Mutating a nanobody against the GIY-YIG domain of UvrC

The surface this nanobody (VHH) covered was a largely helical, positively charged face of the GIY-YIG domain of UvrABC system protein C from Jannaschia sp., together with adjoining loops and the edge of a strand. All structures here were computed, and every effect reflects how a modelled interface was rated, with nothing measured.

Target sequence: MSPGVYRMLDSQSRVLYVGKARALKRRVASYAKPSGHSPRIARMIRDTASMMFLTTRTETEALLLEQNLIKQLKPKFNV

Starting nanobody: QVQLQESGGGLVAAGGSLRLSCAASGNSKSPYYMGWYRQAPGKERELVASILGFGITKYADSVKGRFTISRDNAKNTVYLAMASLKPEDTAVYYCAAEYSDDDYDDPDHFSSTKYWGQGTQVTVSS

Predicted starting complex, target first:
Amino acid sequence: MSPGVYRMLDSQSRVLYVGKARALKRRVASYAKPSGHSPRIARMIRDTASMMFLTTRTETEALLLEQNLIKQLKPKFNV
Amino acid sequence: QVQLQESGGGLVAAGGSLRLSCAASGNSKSPYYMGWYRQAPGKERELVASILGFGITKYADSVKGRFTISRDNAKNTVYLAMASLKPEDTAVYYCAAEYSDDDYDDPDHFSSTKYWGQGTQVTVSS
């Protein structure tokens, strides 16, 4: 399991959300659980058409990359 | 009205395989969640596997490595390939689909409606 950053994209390839995870596969699978999502997260999941992943060497690198992408892209589902 | 029609259940020997199908109809939108649940006699209905419209899946621990969920979004159909079946997999299997209700301006708003099929029996003999 590698640390990294993921992006959730809509059907027009606009970035809806940038996230980081220590274990990308486990974090991504949690989106498929049928309940337990806030309304905001559920709406994000509904609007997602694809995901992109970037593995990093360290969790610190993932954090910095996530912060830079959020600042650059201002995705509508990041707070 | 949304309708879900399961098929593919039956009697199979332990170690065998079955493939369940469920077609959703009655809504012009595709469901954003589809999944399979099961209920054995005297037990609560439990999630077996779920799949998002963009292909991300989740499985119950008891079926990981043996069952595979997939969907055909063009047909609004979900499948469950079941391999290495065990007697404890015996249950009525139910298809479920969730459709989002209408959108609103508030990004913190979300509501959805969940629909269920009638169920298909899977019986695994020892």
């Amino acid at each position: 399991m590698s640390p990294g950053v993921y992006r959730m994209l809509d059907s027009q390839s606009r970035v809806l959300y940038v996230g980081k995870a220590r274990a990308l596969k486990r974090r991504v699978a949690s989106y498929a659980k049928p309940s337990g999502h806030s309304p905001r997260i559920a709406r994000m999941i509904r609007d997602t058409a694809s995901m992109m992943f970037l593995t990093t060497r360290t969790e610190t690198e993932a954090l910095l990359l996530e912060q830079n992408l959020i600042k650059q892209l201002k995705p509508k589902f990041n707070v | 009205q949304v309708q879900l029609q399961e098929s593919g259940g039956g009697l199979v020997a332990a170690g065998g395989s079955l493939r369940l199908s469920c077609a959703a109809s009655g809504n012009s939108k595709s469901p954003y969640y589809m999944g399979w649940y099961r209920q054995a006699p005297g037990k609560e209905r439990e999630l077996v596997a779920s799949i998002l419209g963009f292909g991300i899946t989740k499985y119950a621990d008891s079926v990981k490595g043996r069952f595979t969920i997939s969907r055909d979004n063009a047909k609004n159909t979900v499948y469950l390939a079941m391999a290495s079946l065990k007697p404890e997999d015996t249950a009525v299997y139910y298809c479920a689909a969730e459709y989002s209700d209408d959108d609103y301006d508030d990004p913190d708003h979300f509501s959805s409606t969940k629909y269920w099929g009638q169920g298909t029996q899977v019986t695994v003999s020892s």

Numbering runs sequentially along each chain, without an antibody scheme. At the start, CDR1, CDR2 and framework L47 lay over target V28 to P34 and I45 to M51, while CDR3 covered target P39 to R46. Each step mutated the template, meaning the best design so far, and was compared with it. Mutated positions always belong to the nanobody.

Step 1. I56->E/F110->L was strongly disfavored by the calculation. I56 in CDR2 had packed against target V28, and F110 in CDR3 against target P39, A42, R43 and R46. The mutant could not be placed reliably. A charge beside valine or the loss of a broad aromatic ring could each have been responsible.

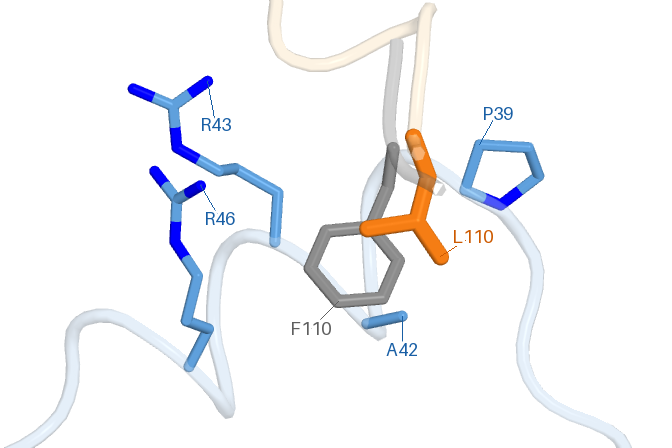
F110->L beside target P39, A42, R43 and R46, with the old side chain gray, the new one orange and target residues blue. Each close-up shows one of several predicted models, with close polar atoms joined by dashes; the discussion ignores those that don't recur across predictions.

Step 2. With F54->P/F110->Y, predicted affinity fell sharply, and no dependable pose emerged. F54 in CDR2 had covered target T48, A49 and M51. Proline removes that ring and constrains the backbone, while tyrosine adds a hydroxyl that the site around F110 may not accommodate. The two effects could not be separated.

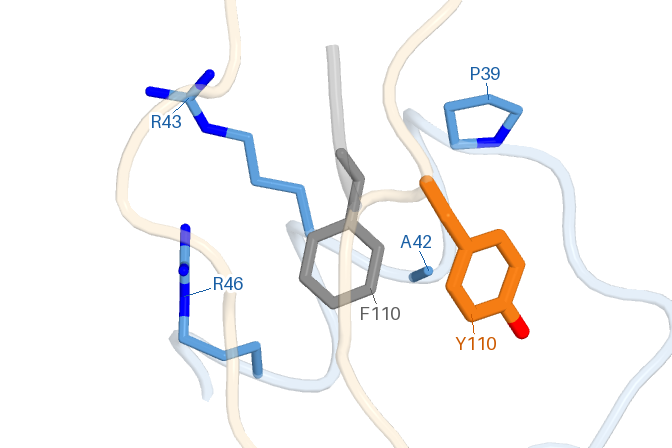
F110->Y laid onto the template's pose, with target P39, A42, R43 and R46.

Step 3. D103->E/P107->L, both in CDR3, left predicted affinity about level, so the template stayed. E103 lost the salt bridge that D103 had made with target R46. Proline 107 had only grazed target R40 and R43, whereas leucine packed against R40, K76 and F77. A loss and a gain may have cancelled, or neither mattered much.

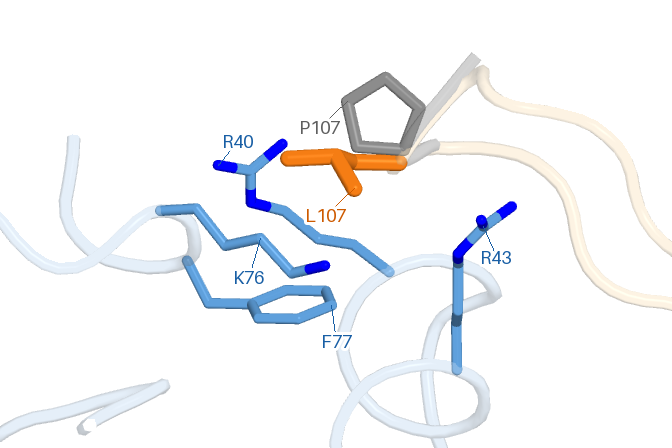
P107->L with target R40, R43, K76 and F77.

Step 4. The calculation was indifferent to S50->T/D103->N, and the pair was not kept. T50 in CDR2 preserved serine's hydrogen bond to the backbone of target A32. N103 made no lasting contact, while nanobody F54 additionally reached target I45. The salt bridge to R46 had again disappeared without a net cost, suggesting it was dispensable.

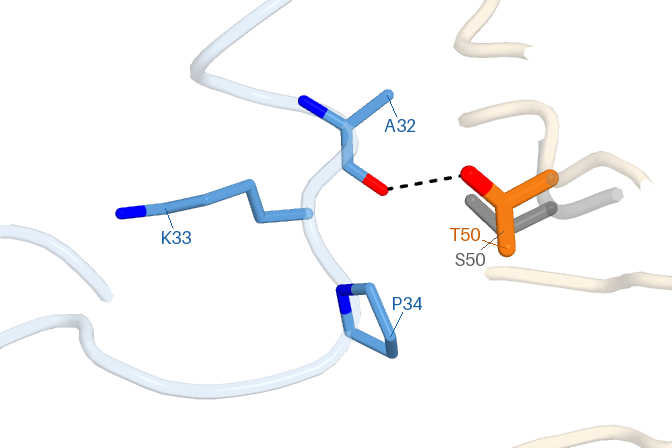
S50->T with target A32, K33 and P34.

Step 5. F54->I lowered predicted affinity. Isoleucine touched the same target residues, T48, A49 and M51, so the contacts alone did not explain the drop. A flat ring probably covered this strand edge better than a smaller, branched side chain.

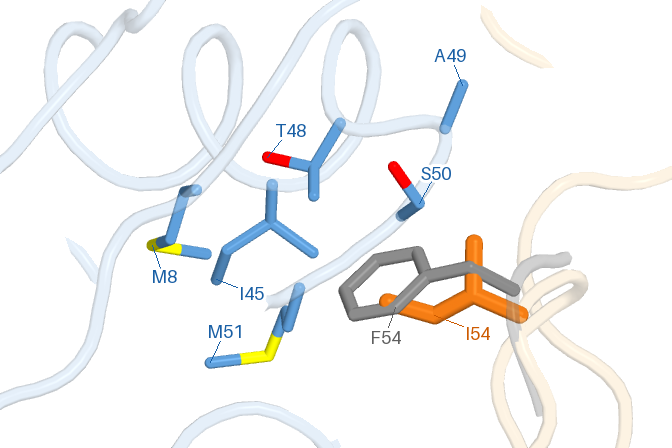
F54->I among target I45, T48, A49 and M51.

Step 6. Y32->R/Y104->I made little difference to predicted affinity and was set aside. R32 in CDR1 packed against target R46 as tyrosine had, despite the like charges. Y104 in CDR3 had only brushed target R43, whereas I104 hydrogen-bonded to it through the backbone. Nanobody F54 also picked up target I45, and P107 reached target K76 and F77, all without net benefit.

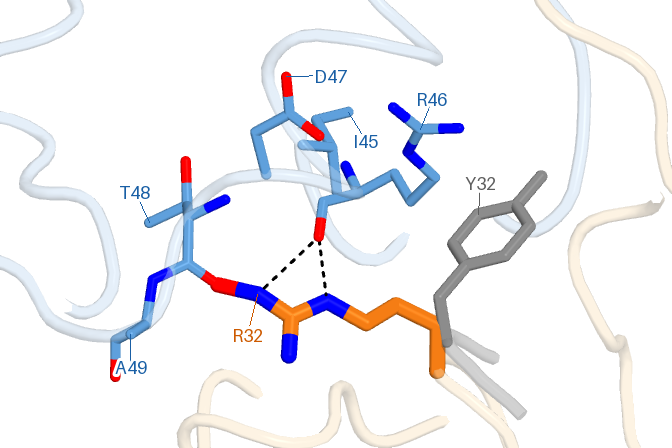
Y32->R near target I45, R46 and T48.

Step 7. Predicted affinity dropped steeply with Y33->K. This CDR1 tyrosine had rested on target P34, and the mutant had no trustworthy pose. Lysine likely brought an unwelcome positive charge to a nonpolar contact right next to target K33.

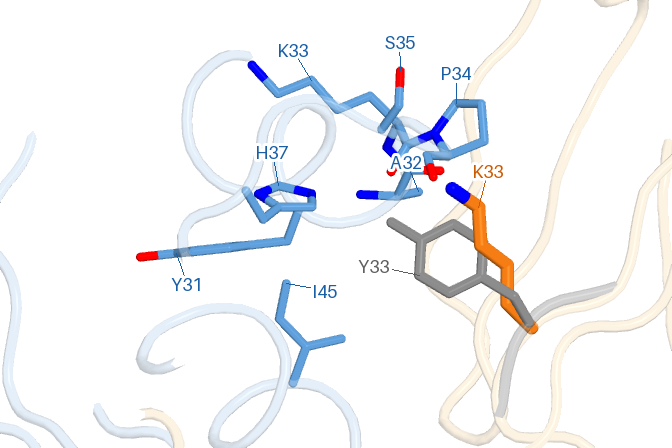
Y33->K laid onto the template's pose, near target A32, K33 and P34.

Step 8. K58->D/P107->E was heavily disfavored by the calculation, which found no convincing pose. K58 in CDR2 had packed against target A32 and K33, and P107 had sat just at the edge of target R40 and R43. Acids might seem suited to such basic neighbors, but aspartate lacks lysine's long aliphatic stem, and glutamate added charge to an already acidic CDR3. Either could have hurt.

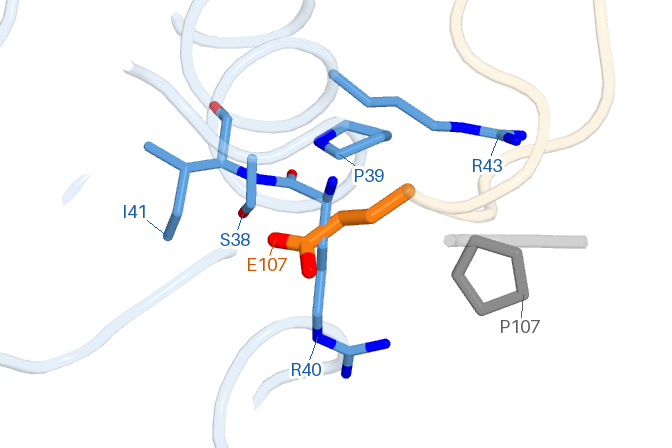
P107->E laid onto the template's pose, near target P39, R40 and R43.

Step 9. A large fall in predicted affinity followed Y32->L/L52->F. Y32 had leaned on target R46, and L52 in CDR2 had nestled among target Y31, A32 and I45. The new binding mode was too uncertain to interpret. Phenylalanine may have been too bulky for leucine's place, though the mutation at 32 could have contributed.

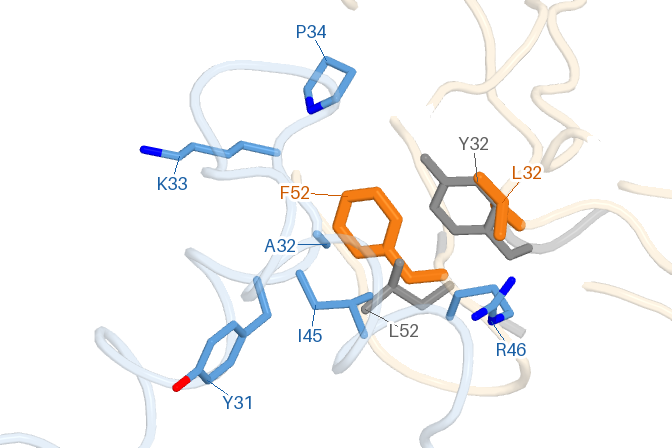
Y32->L/L52->F laid onto the template's pose, with target Y31, A32, I45 and R46.

Step 10. E98->V neither raised nor lowered predicted affinity appreciably, and the template stood. E98, near the start of CDR3, had only skimmed target P34, and valine made no persistent contact. The acid apparently contributed little.

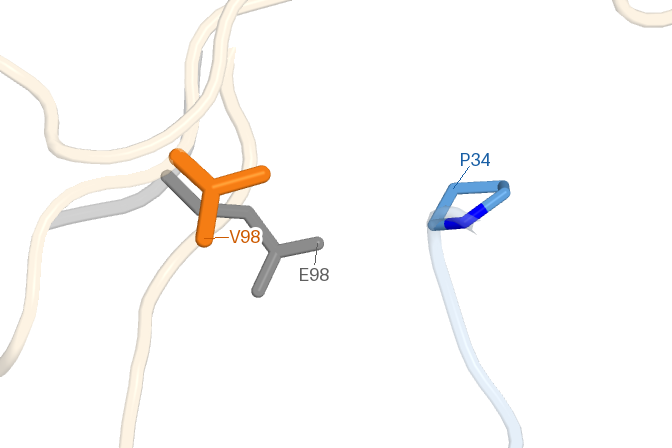
E98->V near target P34.

Step 11. S30->T/E98->L was favored by the calculation and became the template. Position 30 in CDR1 had no steady contact before or after, and L98 skimmed target P34 much as glutamate had, so the contacts did not account for the gain. Leucine may suit the proline's surroundings better than an acid or the shorter valine, but T30 could equally have mattered.

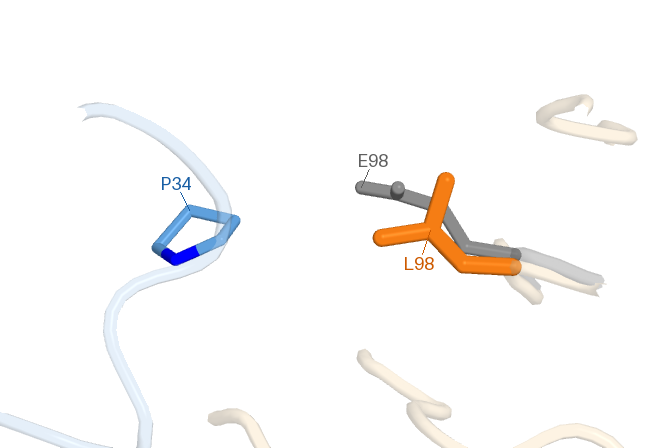
E98->L near target P34.

Step 12. L98->R/Y104->W sent predicted affinity far down. In the template, L98 lay at the fringe of target P34, and Y104 now had a backbone hydrogen bond to target R43. No reliable pose remained. Arginine may have been repelled by this basic face, or tryptophan may have crowded the loop.

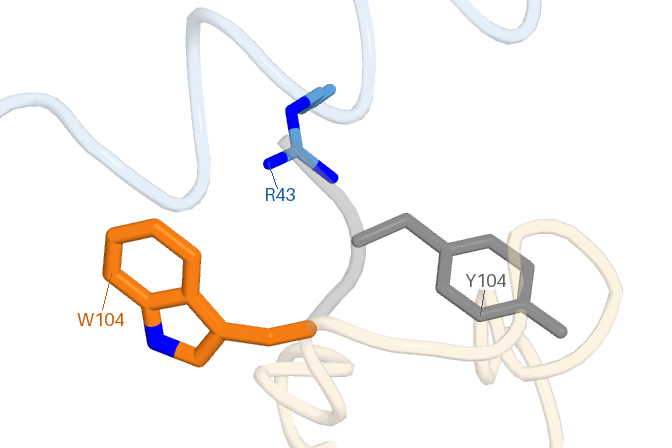
Y104->W laid onto the template's pose, beside target R43.

Step 13. Predicted affinity rose with K58->F, which was carried forward. Phenylalanine packed against target A32 and K33, just as lysine had. It plausibly offered more nonpolar surface to the alanine and the lysine's stem while removing a positive charge beside K33. That reading also fit the poor result of the pair containing D58.

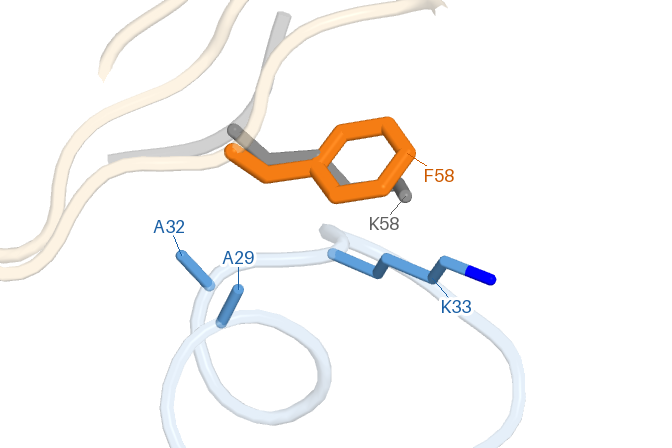
K58->F with target A29, A32 and K33.

Step 14. The calculation favored Y33->M, and it joined the template. Tyrosine had packed only on target P34, whereas methionine also reached target A32 and K33, and nanobody S50 gained contact with P34. A slimmer side chain, uncharged unlike the earlier lysine, seemed to let the surfaces fit more closely.

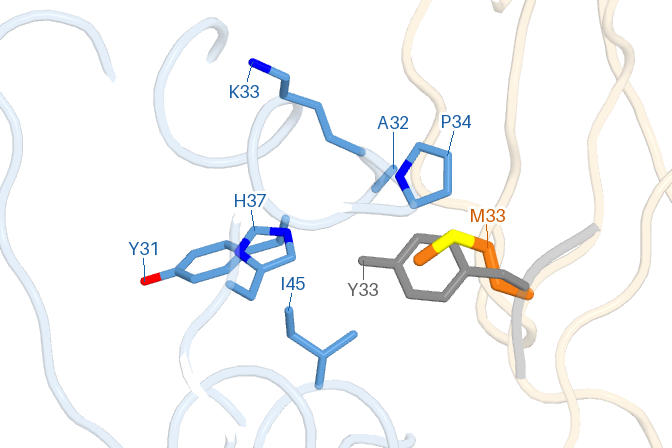
Y33->M among target Y31, A32, K33 and P34.

Step 15. For L52->Y/Y104->H, predicted affinity fell a long way. Y52 kept target A32 and I45 but lost leucine's contact with Y31. H104 retained the backbone hydrogen bond to target R43, and nanobody L98 settled onto target P34. Together with step 9, this cast suspicion on rings at 52, although neither was tested alone.

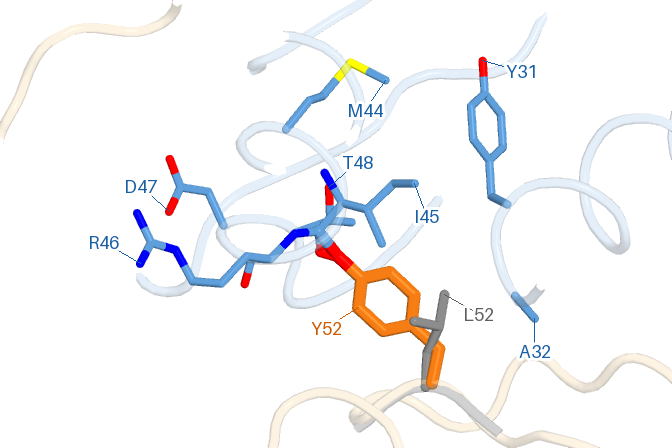
L52->Y near target Y31, A32 and I45.

Step 16. G53->S in CDR2 left predicted affinity essentially unchanged and was not adopted. Glycine had made no stable contact, and serine just brushed target T48, while nanobody I56 gained contact with target M51. There was apparently room for a small side chain but little to gain from it.

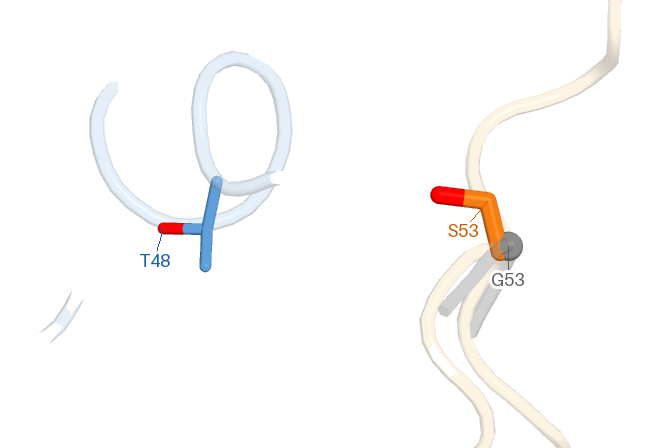
G53->S beside target T48.

Step 17. M33->V came out about even in the calculation, so methionine stayed. Valine kept target P34 but lost A32 and K33, while nanobody L98 packed onto P34. Methionine's extra reach was therefore probably not essential, and being nonpolar and smaller than tyrosine may have mattered more.

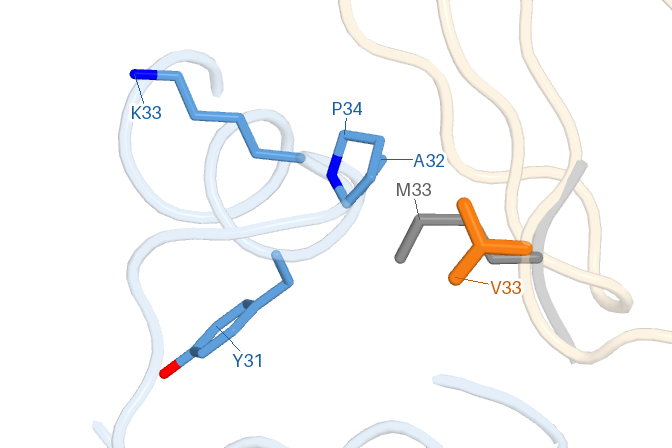
M33->V near target Y31, A32, K33 and P34.

The best design overall was the template from step 14, carrying S30->T/Y33->M/K58->F/E98->L. Its predicted affinity was far above that of the start, and its interface was modelled with confidence.

Final nanobody: QVQLQESGGGLVAAGGSLRLSCAASGNSKTPYMMGWYRQAPGKERELVASILGFGITFYADSVKGRFTISRDNAKNTVYLAMASLKPEDTAVYYCAALYSDDDYDDPDHFSSTKYWGQGTQVTVSS

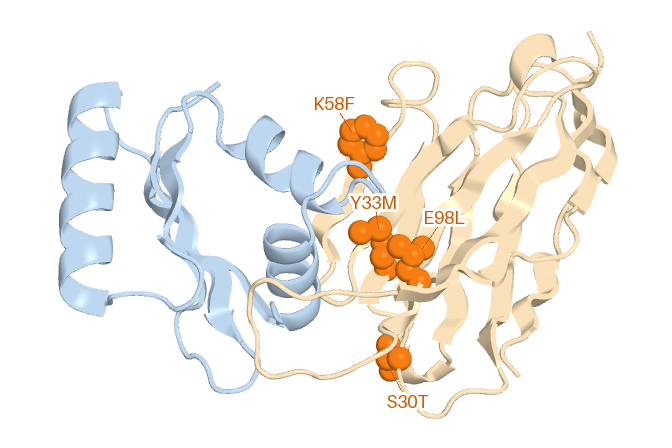
The final complex, with the target pale blue, the nanobody pale orange and the side chains that differ from the start as orange spheres.

Against this target, the predictions favored nonpolar packing around target A32, K33 and P34. That meant methionine or valine at nanobody position 33 and phenylalanine at 58, with L47 on P34 and a small hydroxyl side chain at 50 bonding to the A32 backbone. L98 was favored in combination with T30. Nearby, phenylalanine was preferred to isoleucine at 54 on the target strand. L52, I56 and F110 held the other nonpolar contacts and looked best left alone, though they were only ever replaced in double mutants.

The target's basic residues were met mainly by CDR3. In the final model, D103, D105 and D108 formed salt bridges with target R46, K76 and R40, respectively. S100 and D102 hydrogen-bonded to R46, and Y104, D106 and H109 made backbone hydrogen bonds with R43. Of those salt bridges only the one from D103 was tested, and it appeared expendable.

The predictions argued most directly against lysine at 33 and isoleucine at 54. On the weaker evidence of paired mutations, they also discouraged aromatic rings at 52, proline at 54, arginine at 98, tryptophan or histidine at 104, and new acids at 56, 58 or 107, despite the target's positive charge.